The target was a YlbF family regulator from Chloroflexota, possibly a single domain of it.

Target sequence: MAHEVLDRAHLEAMLVRLVPGQTPEKALARLLLEEAQRRLIRYRKMDRDFRQKYQVPFETFRERMLEMALSFEEEQDYFDWEMAVTGIEEMLKAIEELGSFDLL

Starting binder sequence: SDKMEEYLKLIKKKKGDKKEAEKIIRNFLEGEQKLERFHKAEPKSEEEKEIQEKIYKKVSARSKEYKKKAKKILKKDNGFTDEELDEIFDNN

Backbone model:
């Protein structure tokens, strides 16, 4: 069975349906902004939780990861924490860029 | 002390409890997915790339050894077949 193919026209119609009264481009920008804001909240919570768990800044925990034998749990936490720290930076940049379109 | 050996001990403690042994190994393999996600991330600088590769090399080498030992124990202690292990290890 073939999957339904998502084309540009179908996508644009869905965007207008989800965000009525906007061009497809502005509808997409709003939806991306909202998603970036949700991810930023989630990543900030993760960063706070790991700071509380380990009682050190991420950079100190990275040094431990490089120089010490950490537990499996600590290694898994490092990967999640690194994703959160990187994600905060990426989401803040995306939010700034997407917010500029509201003026255009 | 090697933290991978702690996982091997946990699997051994679950001799005769195939479901719990599988749960332990799937938890470890979930961590492998996080390692691979970490490795695929685009580093922002050459310095971050070097850190990323050091960490990946360190963890992946130990993971490979752990997998070999874990498969042996799962077959011996809990009766996992090669087909079952392939499904677990290839699909995580």
């Amino acid at each position: 069975m073939a999957h339904e193919v998502l084309d540009r026209a179908h996508l644009e119609a869905m965007l207008v349906r989800l965000v009525p009264g906007q061009t497809p481009e502005k509808a997409l920008a709003r939806l991306l902004l909202e998603e970036a804001q949700r991810r930023l909240i989630r990543y900030r919570k993760m960063d706070r939780d790991f700071r509380q768990k380990y009682q050190v800044p991420f950079e100190t925990f990275r040094e431990r990861m490089l120089e010490m034998a950490l537990s499996f749990e600590e290694e898994q936490d490092y990967f999640d924490w690194e994703m959160a720290v990187t994600g905060i930076e990426e989401m803040l940049k995306a939010i700034e860029e997407l917010g500029s379109f509201d003026l255009l | 002390s090697d933290k991978m050996e702690e996982y091997l001990k946990l699997i051994k403690k679950k001799k005769g409890d195939k479901k719990e042994a599988e749960k332990i190994i799937r938890n470890f393999l979930e961590g492998e997915q996080k390692l691979e996600r970490f490795h695929k991330a685009e580093p922002k600088s050459e310095e971050e790339k070097e850190i990323q590769e050091k960490i990946y090399k360190k963890v992946s080498a130990r993971s490979k050894e752990y997998k070999k030992k874990a498969k042996k124990i799962l077959k011996k202690d809990n009766g996992f077949t090669d087909e079952e292990l392939d499904e677990i290890f290839d699909n995580n």

All structures and binding effects described here came from computation, and none was measured.

Round 1 made the binder swap E30D, which, per the model, probably left recognition of the target intact. E30, in helix 2, had only grazed the target's Q76, and the shorter aspartate made no lasting contact. That touch appeared dispensable, and the starting design remained the reference, the design against which each new swap was compared.

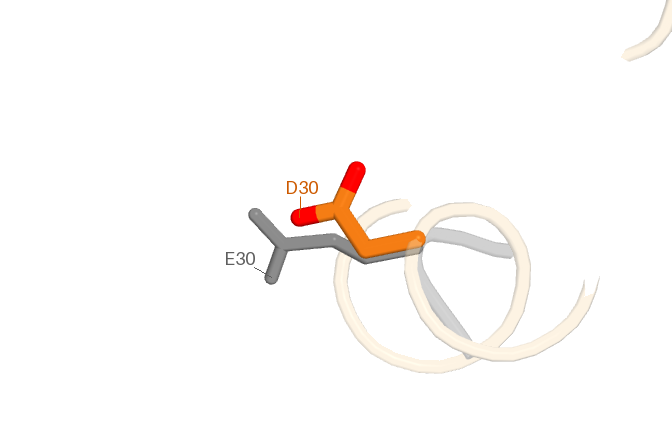
E30D, with no target residue near enough to draw; close-ups show old side chains in gray, new ones in orange and target residues in blue. In every panel, a dashed line is a polar contact in that particular model; the description keeps to bonds found in a majority of the models.

Round 2 combined K34Y, I55L and K58M, and the target was predicted to be held far more weakly. In helix 2, K34 had lain against the target's F79 and formed a salt bridge with D80. In helix 3, I55 had nestled among the target's M65, L66, Y78 and F79, while K58 hydrogen-bonded to the backbone of M65 and M68. The variant could not be placed reliably and was dropped, with no single swap identifiable as the cause.

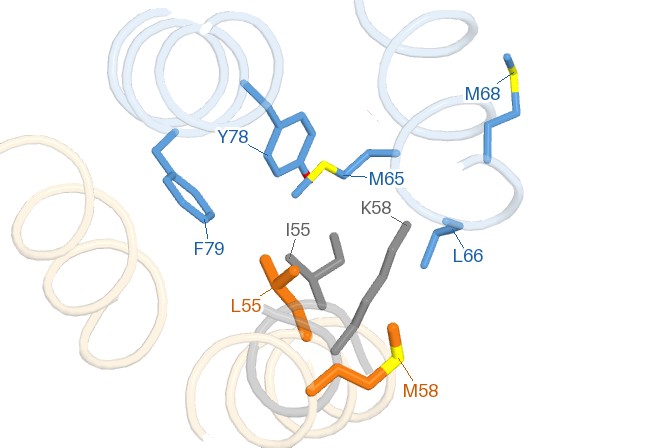
I55L and K58M, overlaid on the earlier pose, with target M65, L66, M68, Y78 and F79.

Round 3 tried L35E, and predicted binding dropped steeply. L35, in helix 2, had rested on the target's F79, and with glutamate there the model found no convincing complex. Burying a charge against an aromatic ring is costly, which may explain the loss. Leucine stayed.

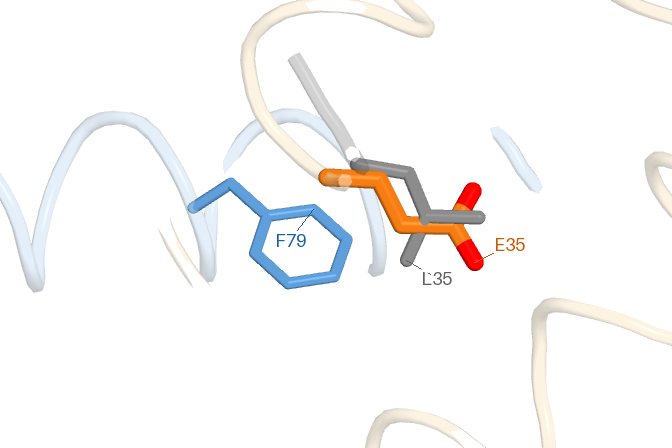
L35E with target F79.

Round 4, K34H, was a large computed regression from the reference, and no dependable binding mode emerged. Lysine could lay its long carbon chain on the target's F79 and still bring a positive tip to D80. Histidine, shorter and mostly uncharged, probably could not do both jobs, so lysine was retained.

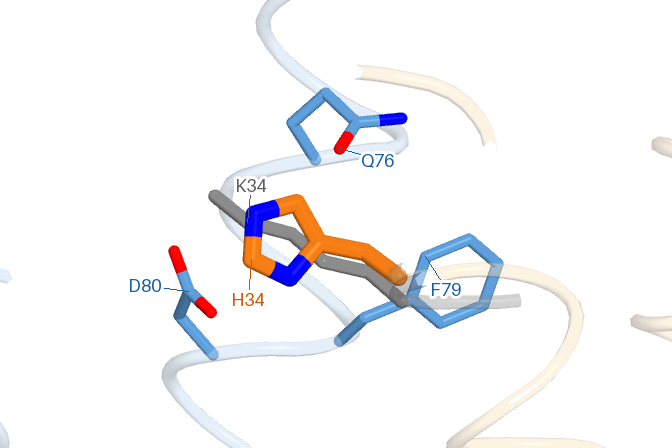
K34H with target Q76, F79 and D80.

In round 5, I read S1M as a predicted gain for binding, and it became the reference. Neither side chain at the binder's N-terminus touched the target consistently. Elsewhere, the binder's R62 gained packing against the target's E75, already its salt-bridge partner, while binder K3 left target S71 and binder Y7 and F28 left target F72. Any benefit was presumably indirect.

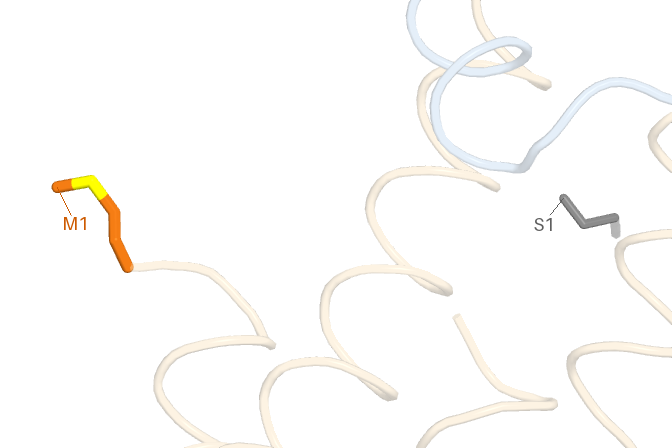
S1M, with the old binder overlaid on the new pose and no target residue within drawing range.

Round 6 introduced K14N, which, per the model, probably impaired recognition and was not kept. This loop position had no steady partner before or after. The binder's K3 and F28 settled onto the target's F72, but binder N27 lost that ring, and binder R62 lost its packing on target E75. Why a remote swap shifted these contacts was unclear.

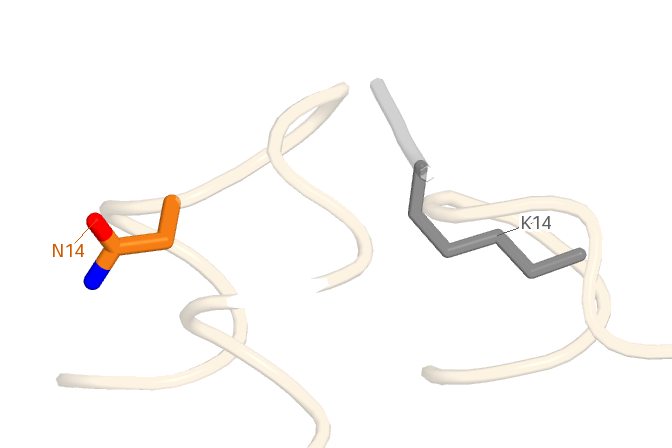
K14N, with the old binder overlaid on the new pose and no target residue close enough to show.

With K34L, K54W and I55W in round 7, the modelled hold on the target was much weaker, and the variant was set aside without a credible pose. Leucine could not replace K34's salt bridge to the target's D80. The tryptophans added bulk to helix 3, where K54 and I55 had both leaned on the target's L66. Lost charge, crowding or both could have been responsible.

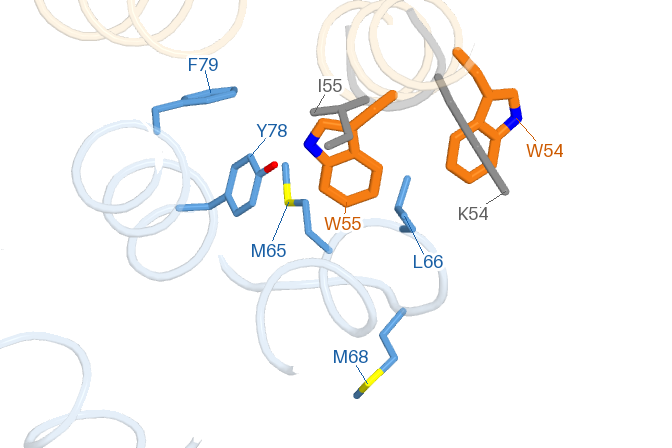
I55W and K54W, overlaid on the earlier pose, with target M65, L66, M68, Y78 and F79.

Round 8 tried E42D, K44D and Y66R; binding rose, per the model, and all three entered the reference. In helix 3, Y66 had made no stable contact, whereas arginine lay against the target's F72 and formed a salt bridge with E75. In the preceding loop, position 42 stayed clear of the target, and K44D traded a salt bridge with the target's E89 for an approach of like charges. The arginine was the likeliest source of the gain, though this round did not isolate it.

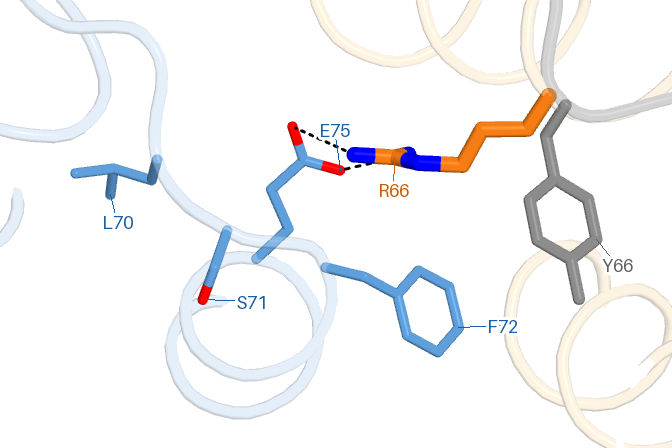
Y66R with target L70, S71, F72 and E75.

Round 9, I55F, fell far behind the reference in the prediction and was discarded. Isoleucine had fitted against the target's M65, L66 and Y78, but phenylalanine yielded no trustworthy arrangement of the two proteins. Both are hydrophobic, so shape was the probable issue: a broad, rigid ring may not fit where a compact branched chain did.

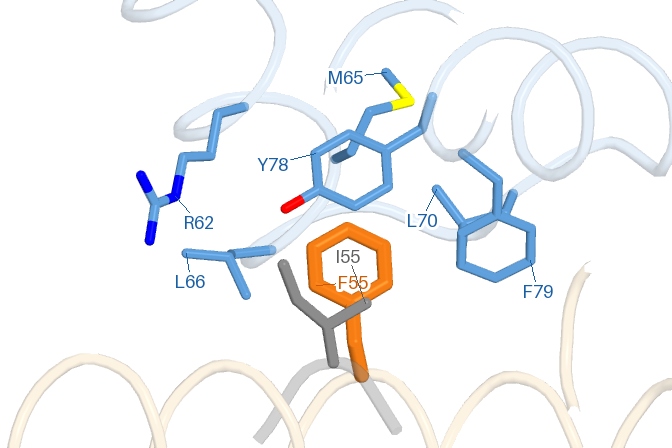
I55F with target R62, M65, L66, L70, Y78 and F79.

As I saw it, round 10's Y7F, K23R and T81S were a non-event for predicted binding. These conservative swaps lay in helix 1, helix 2 and a loop, respectively, and none of the old or new side chains engaged the target steadily. The reference stood.

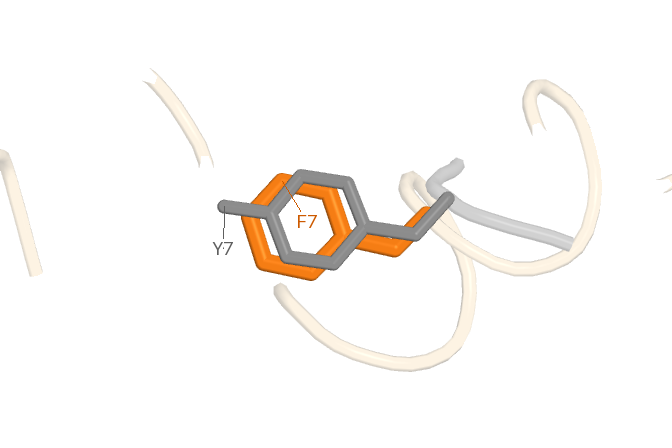
Y7F, with no target residue near enough to be drawn.

Round 11 brought N27F, L35M and E48A, which, per the model, severely impaired recognition and were not adopted. In helix 2, N27 had touched the target's F72 and L35 its F79, while E48 in helix 3 had formed a salt bridge with the target's R62. Alanine could not keep that bridge, but with no reliable complex to inspect, its share of the loss remained unknown.

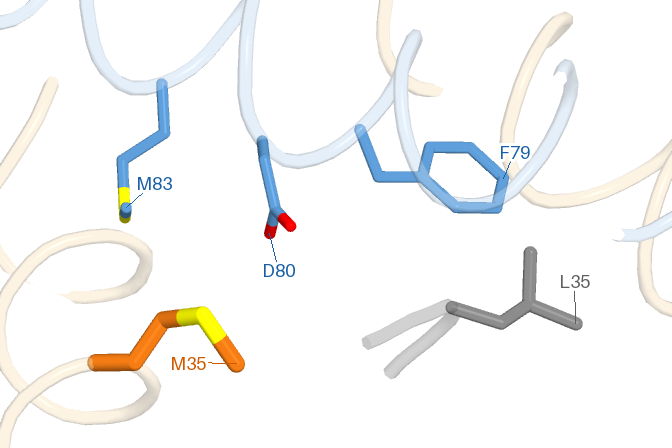
L35M, overlaid on the earlier pose, with target F79, D80 and M83.

With I11K, F38Y and I73L in round 12, the target was predicted to be held more tightly, and this variant became the reference. Positions 11 and 73, in helices 1 and 3, had no regular target contact in either form. In helix 2, tyrosine preserved F38's packing on the target's Y78, F79 and E82, and its hydroxyl allowed a new hydrogen bond to Y78. That bond was a plausible contributor, although the other swaps might have acted through the binder's fold.

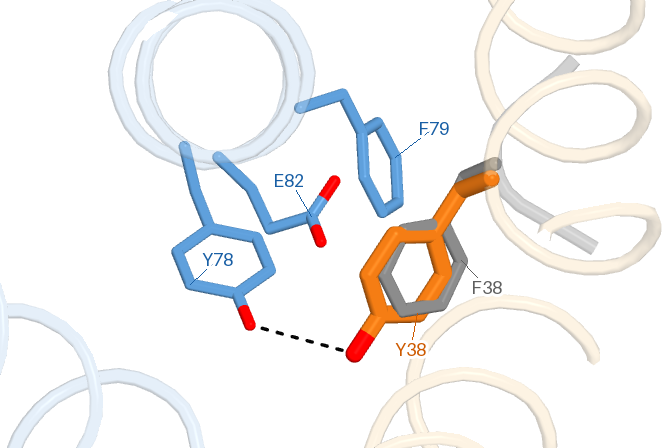
F38Y with target Y78, F79 and E82.

Round 13 tried M4L, Y38F and K69L, and computed binding fell. Phenylalanine kept the ring's packing but gave up the hydrogen bond to the target's Y78, while positions 4 and 69, in helices 1 and 3, stayed off the interface. Binder I55 gained contact with target F79, and binder R62 stopped packing on target E75. The result supported a role for the hydroxyl without isolating it, and the reference kept its tyrosine.

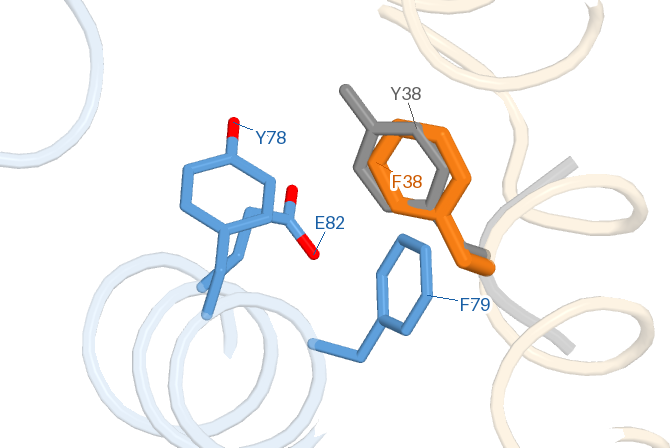
Y38F with target Y78, F79 and E82.

Round 14, combining R37V, I51W and K54F, was a large predicted step back and was not carried forward. R37, in helix 2, had hydrogen-bonded to the backbone of the target's F79, formed a salt bridge with D80 and rested on M83. In helix 3, I51 and K54 had touched the target's R62 and L66, respectively. Valine lacked arginine's reach and charge, and the new rings may have crowded the interface, but the pose was too uncertain to tell.

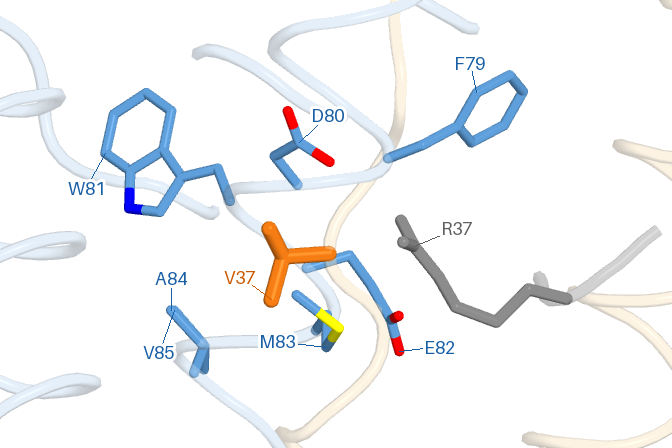
R37V, overlaid on the earlier pose, with target residues including F79, D80 and M83.

In round 15, I took E30M, E48K and R66V to be a heavy loss for modelled binding, and the reference was unchanged. Position 30 had merely brushed the target's Q76. However, E48K put a positive charge where glutamate had paired with the target's R62, and R66V removed the arginine that spanned the target's F72 and E75. No convincing complex formed, plausibly because these charge pairings were gone.

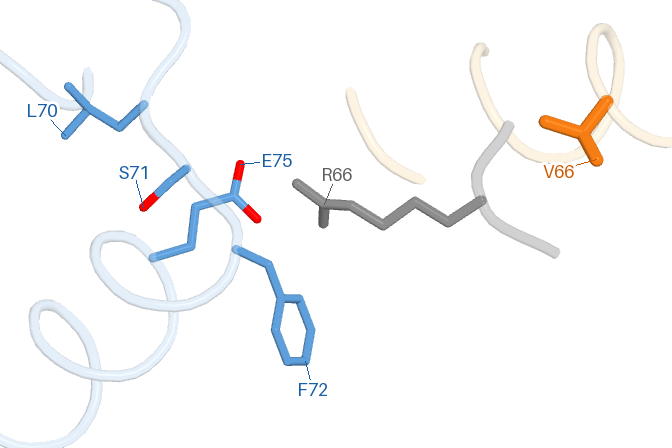
R66V, overlaid on the earlier pose, with target L70, S71, F72 and E75.

Round 16 made the swap K3L, which, per the model, probably left recognition as it was. This helix 1 position had touched the target in the starting design, but here neither lysine nor leucine did so steadily. The extra hydrophobicity apparently had nothing to act on, and K3 stayed.

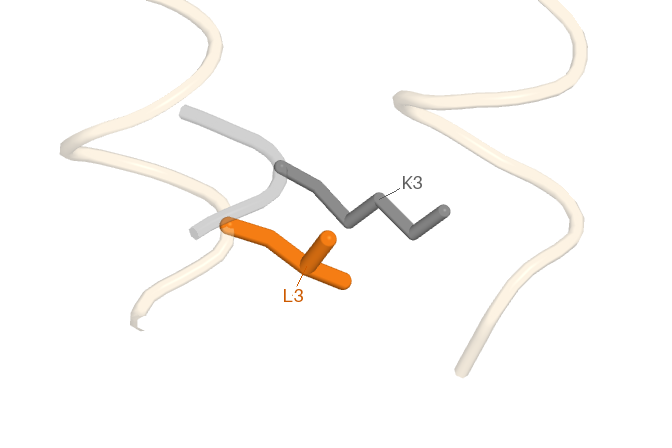
K3L, with no target residue close enough to appear.

With R66L in round 17, the target was expected to be held more weakly. The binder's new leucine still lay against the target's F72, but the salt bridge to E75 disappeared. Because this swap came alone, it gave good evidence that covering the ring was only part of arginine's value and that its charge mattered too. Arginine was kept.

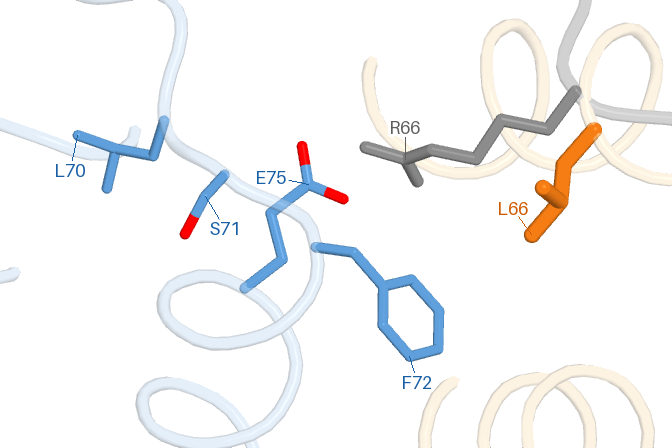
R66L with target L70, S71, F72 and E75.

Round 18 tried N27R, R37Q and V59Y; binding declined, per the model, and the reference held. Position 27 stayed on the target's F72, but Q37 only skimmed M83, losing the salt bridge to D80 and the hydrogen bond to F79's backbone. In helix 3, V59 had touched the target's E75 and F79; tyrosine kept E75, left F79 and reached M65, hydrogen-bonding to its backbone. Binder I55 picked up target F79, while binder R62 lost its packing on target E75. The new contacts seemingly did not repay the losses.

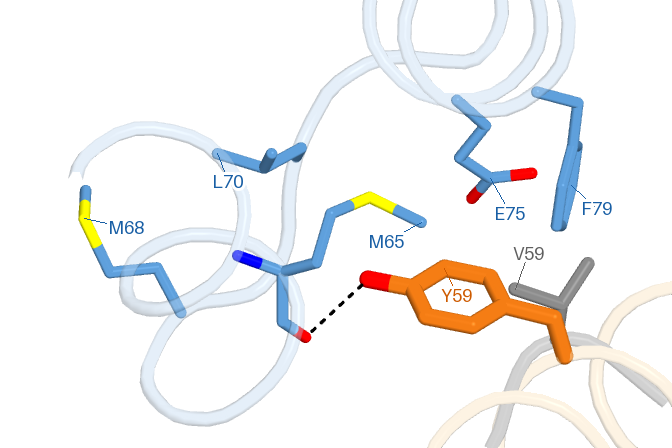
V59Y with target M65, M68, L70, E75 and F79.

Round 19, with L35F, R37N and E48W, was a large computed regression and gave no dependable pose. Phenylalanine enlarged the side chain facing the target's F79, asparagine removed the charge paired with D80, and tryptophan removed the one paired with the target's R62. Any of these could have hurt, and none was adopted.

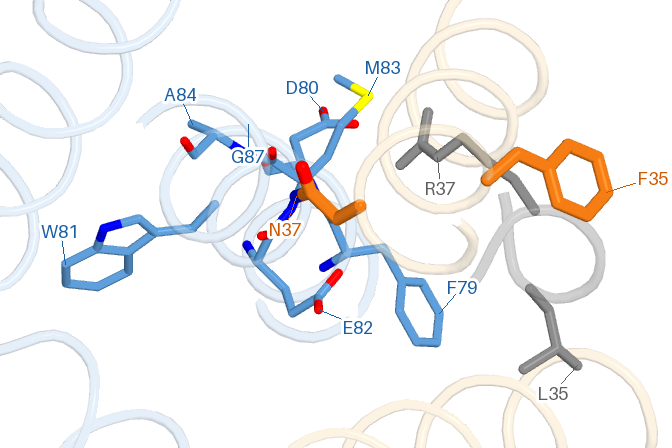
R37N and L35F, overlaid on the earlier pose, with target residues including F79, D80 and M83.

The best design overall was the round 12 reference, which carried S1M, I11K, F38Y, E42D, K44D, Y66R and I73L. Its predicted binding was far better than the starting design's, and its interface was modelled with confidence.

Final binder sequence: MDKMEEYLKLKKKKKGDKKEAEKIIRNFLEGEQKLERYHKADPDSEEEKEIQEKIYKKVSARSKERKKKAKKLLKKDNGFTDEELDEIFDNN

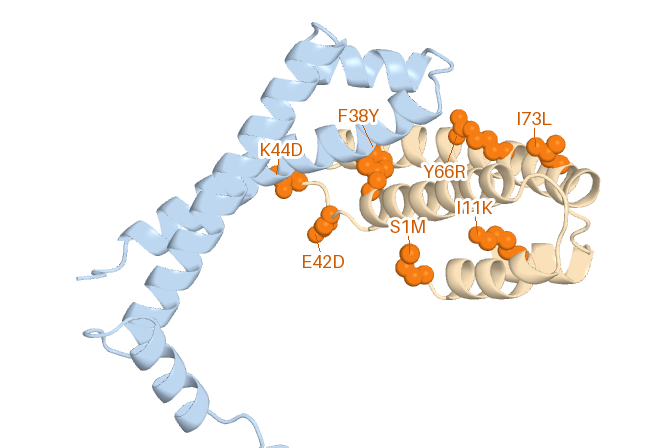
The whole final complex, with the target in pale blue, the binder in pale orange and side chains that differ from the start as orange spheres.

The predictions favored a binder whose helices 2 and 3 covered the target's M65, L66, Y78 and F79 with closely fitting side chains: leucine at binder position 35, isoleucine at 55, valine at 59 and tyrosine at 38, whose hydroxyl could bond to target Y78. Around this patch, they favored long, complementary charged residues. Binder K34 and R37 met target D80, binder R62 and R66 met target E75, and binder E48 met target R62. Binder K58 added hydrogen bonds to the target's backbone, and N27 and R66 covered target F72.

The clearest things to avoid, judging from single swaps in the model, were a negative charge at binder position 35, a bulky ring at 55 and loss of the long positive side chain at 34 or 66. Every variant that replaced R37 or E48 was also predicted to bind worse, though always alongside other swaps. By contrast, a design that gave up the salt bridge to the target's E89 still came out ahead, suggesting that this pairing mattered less than the packing and charge matching around the target's F79, D80 and E75.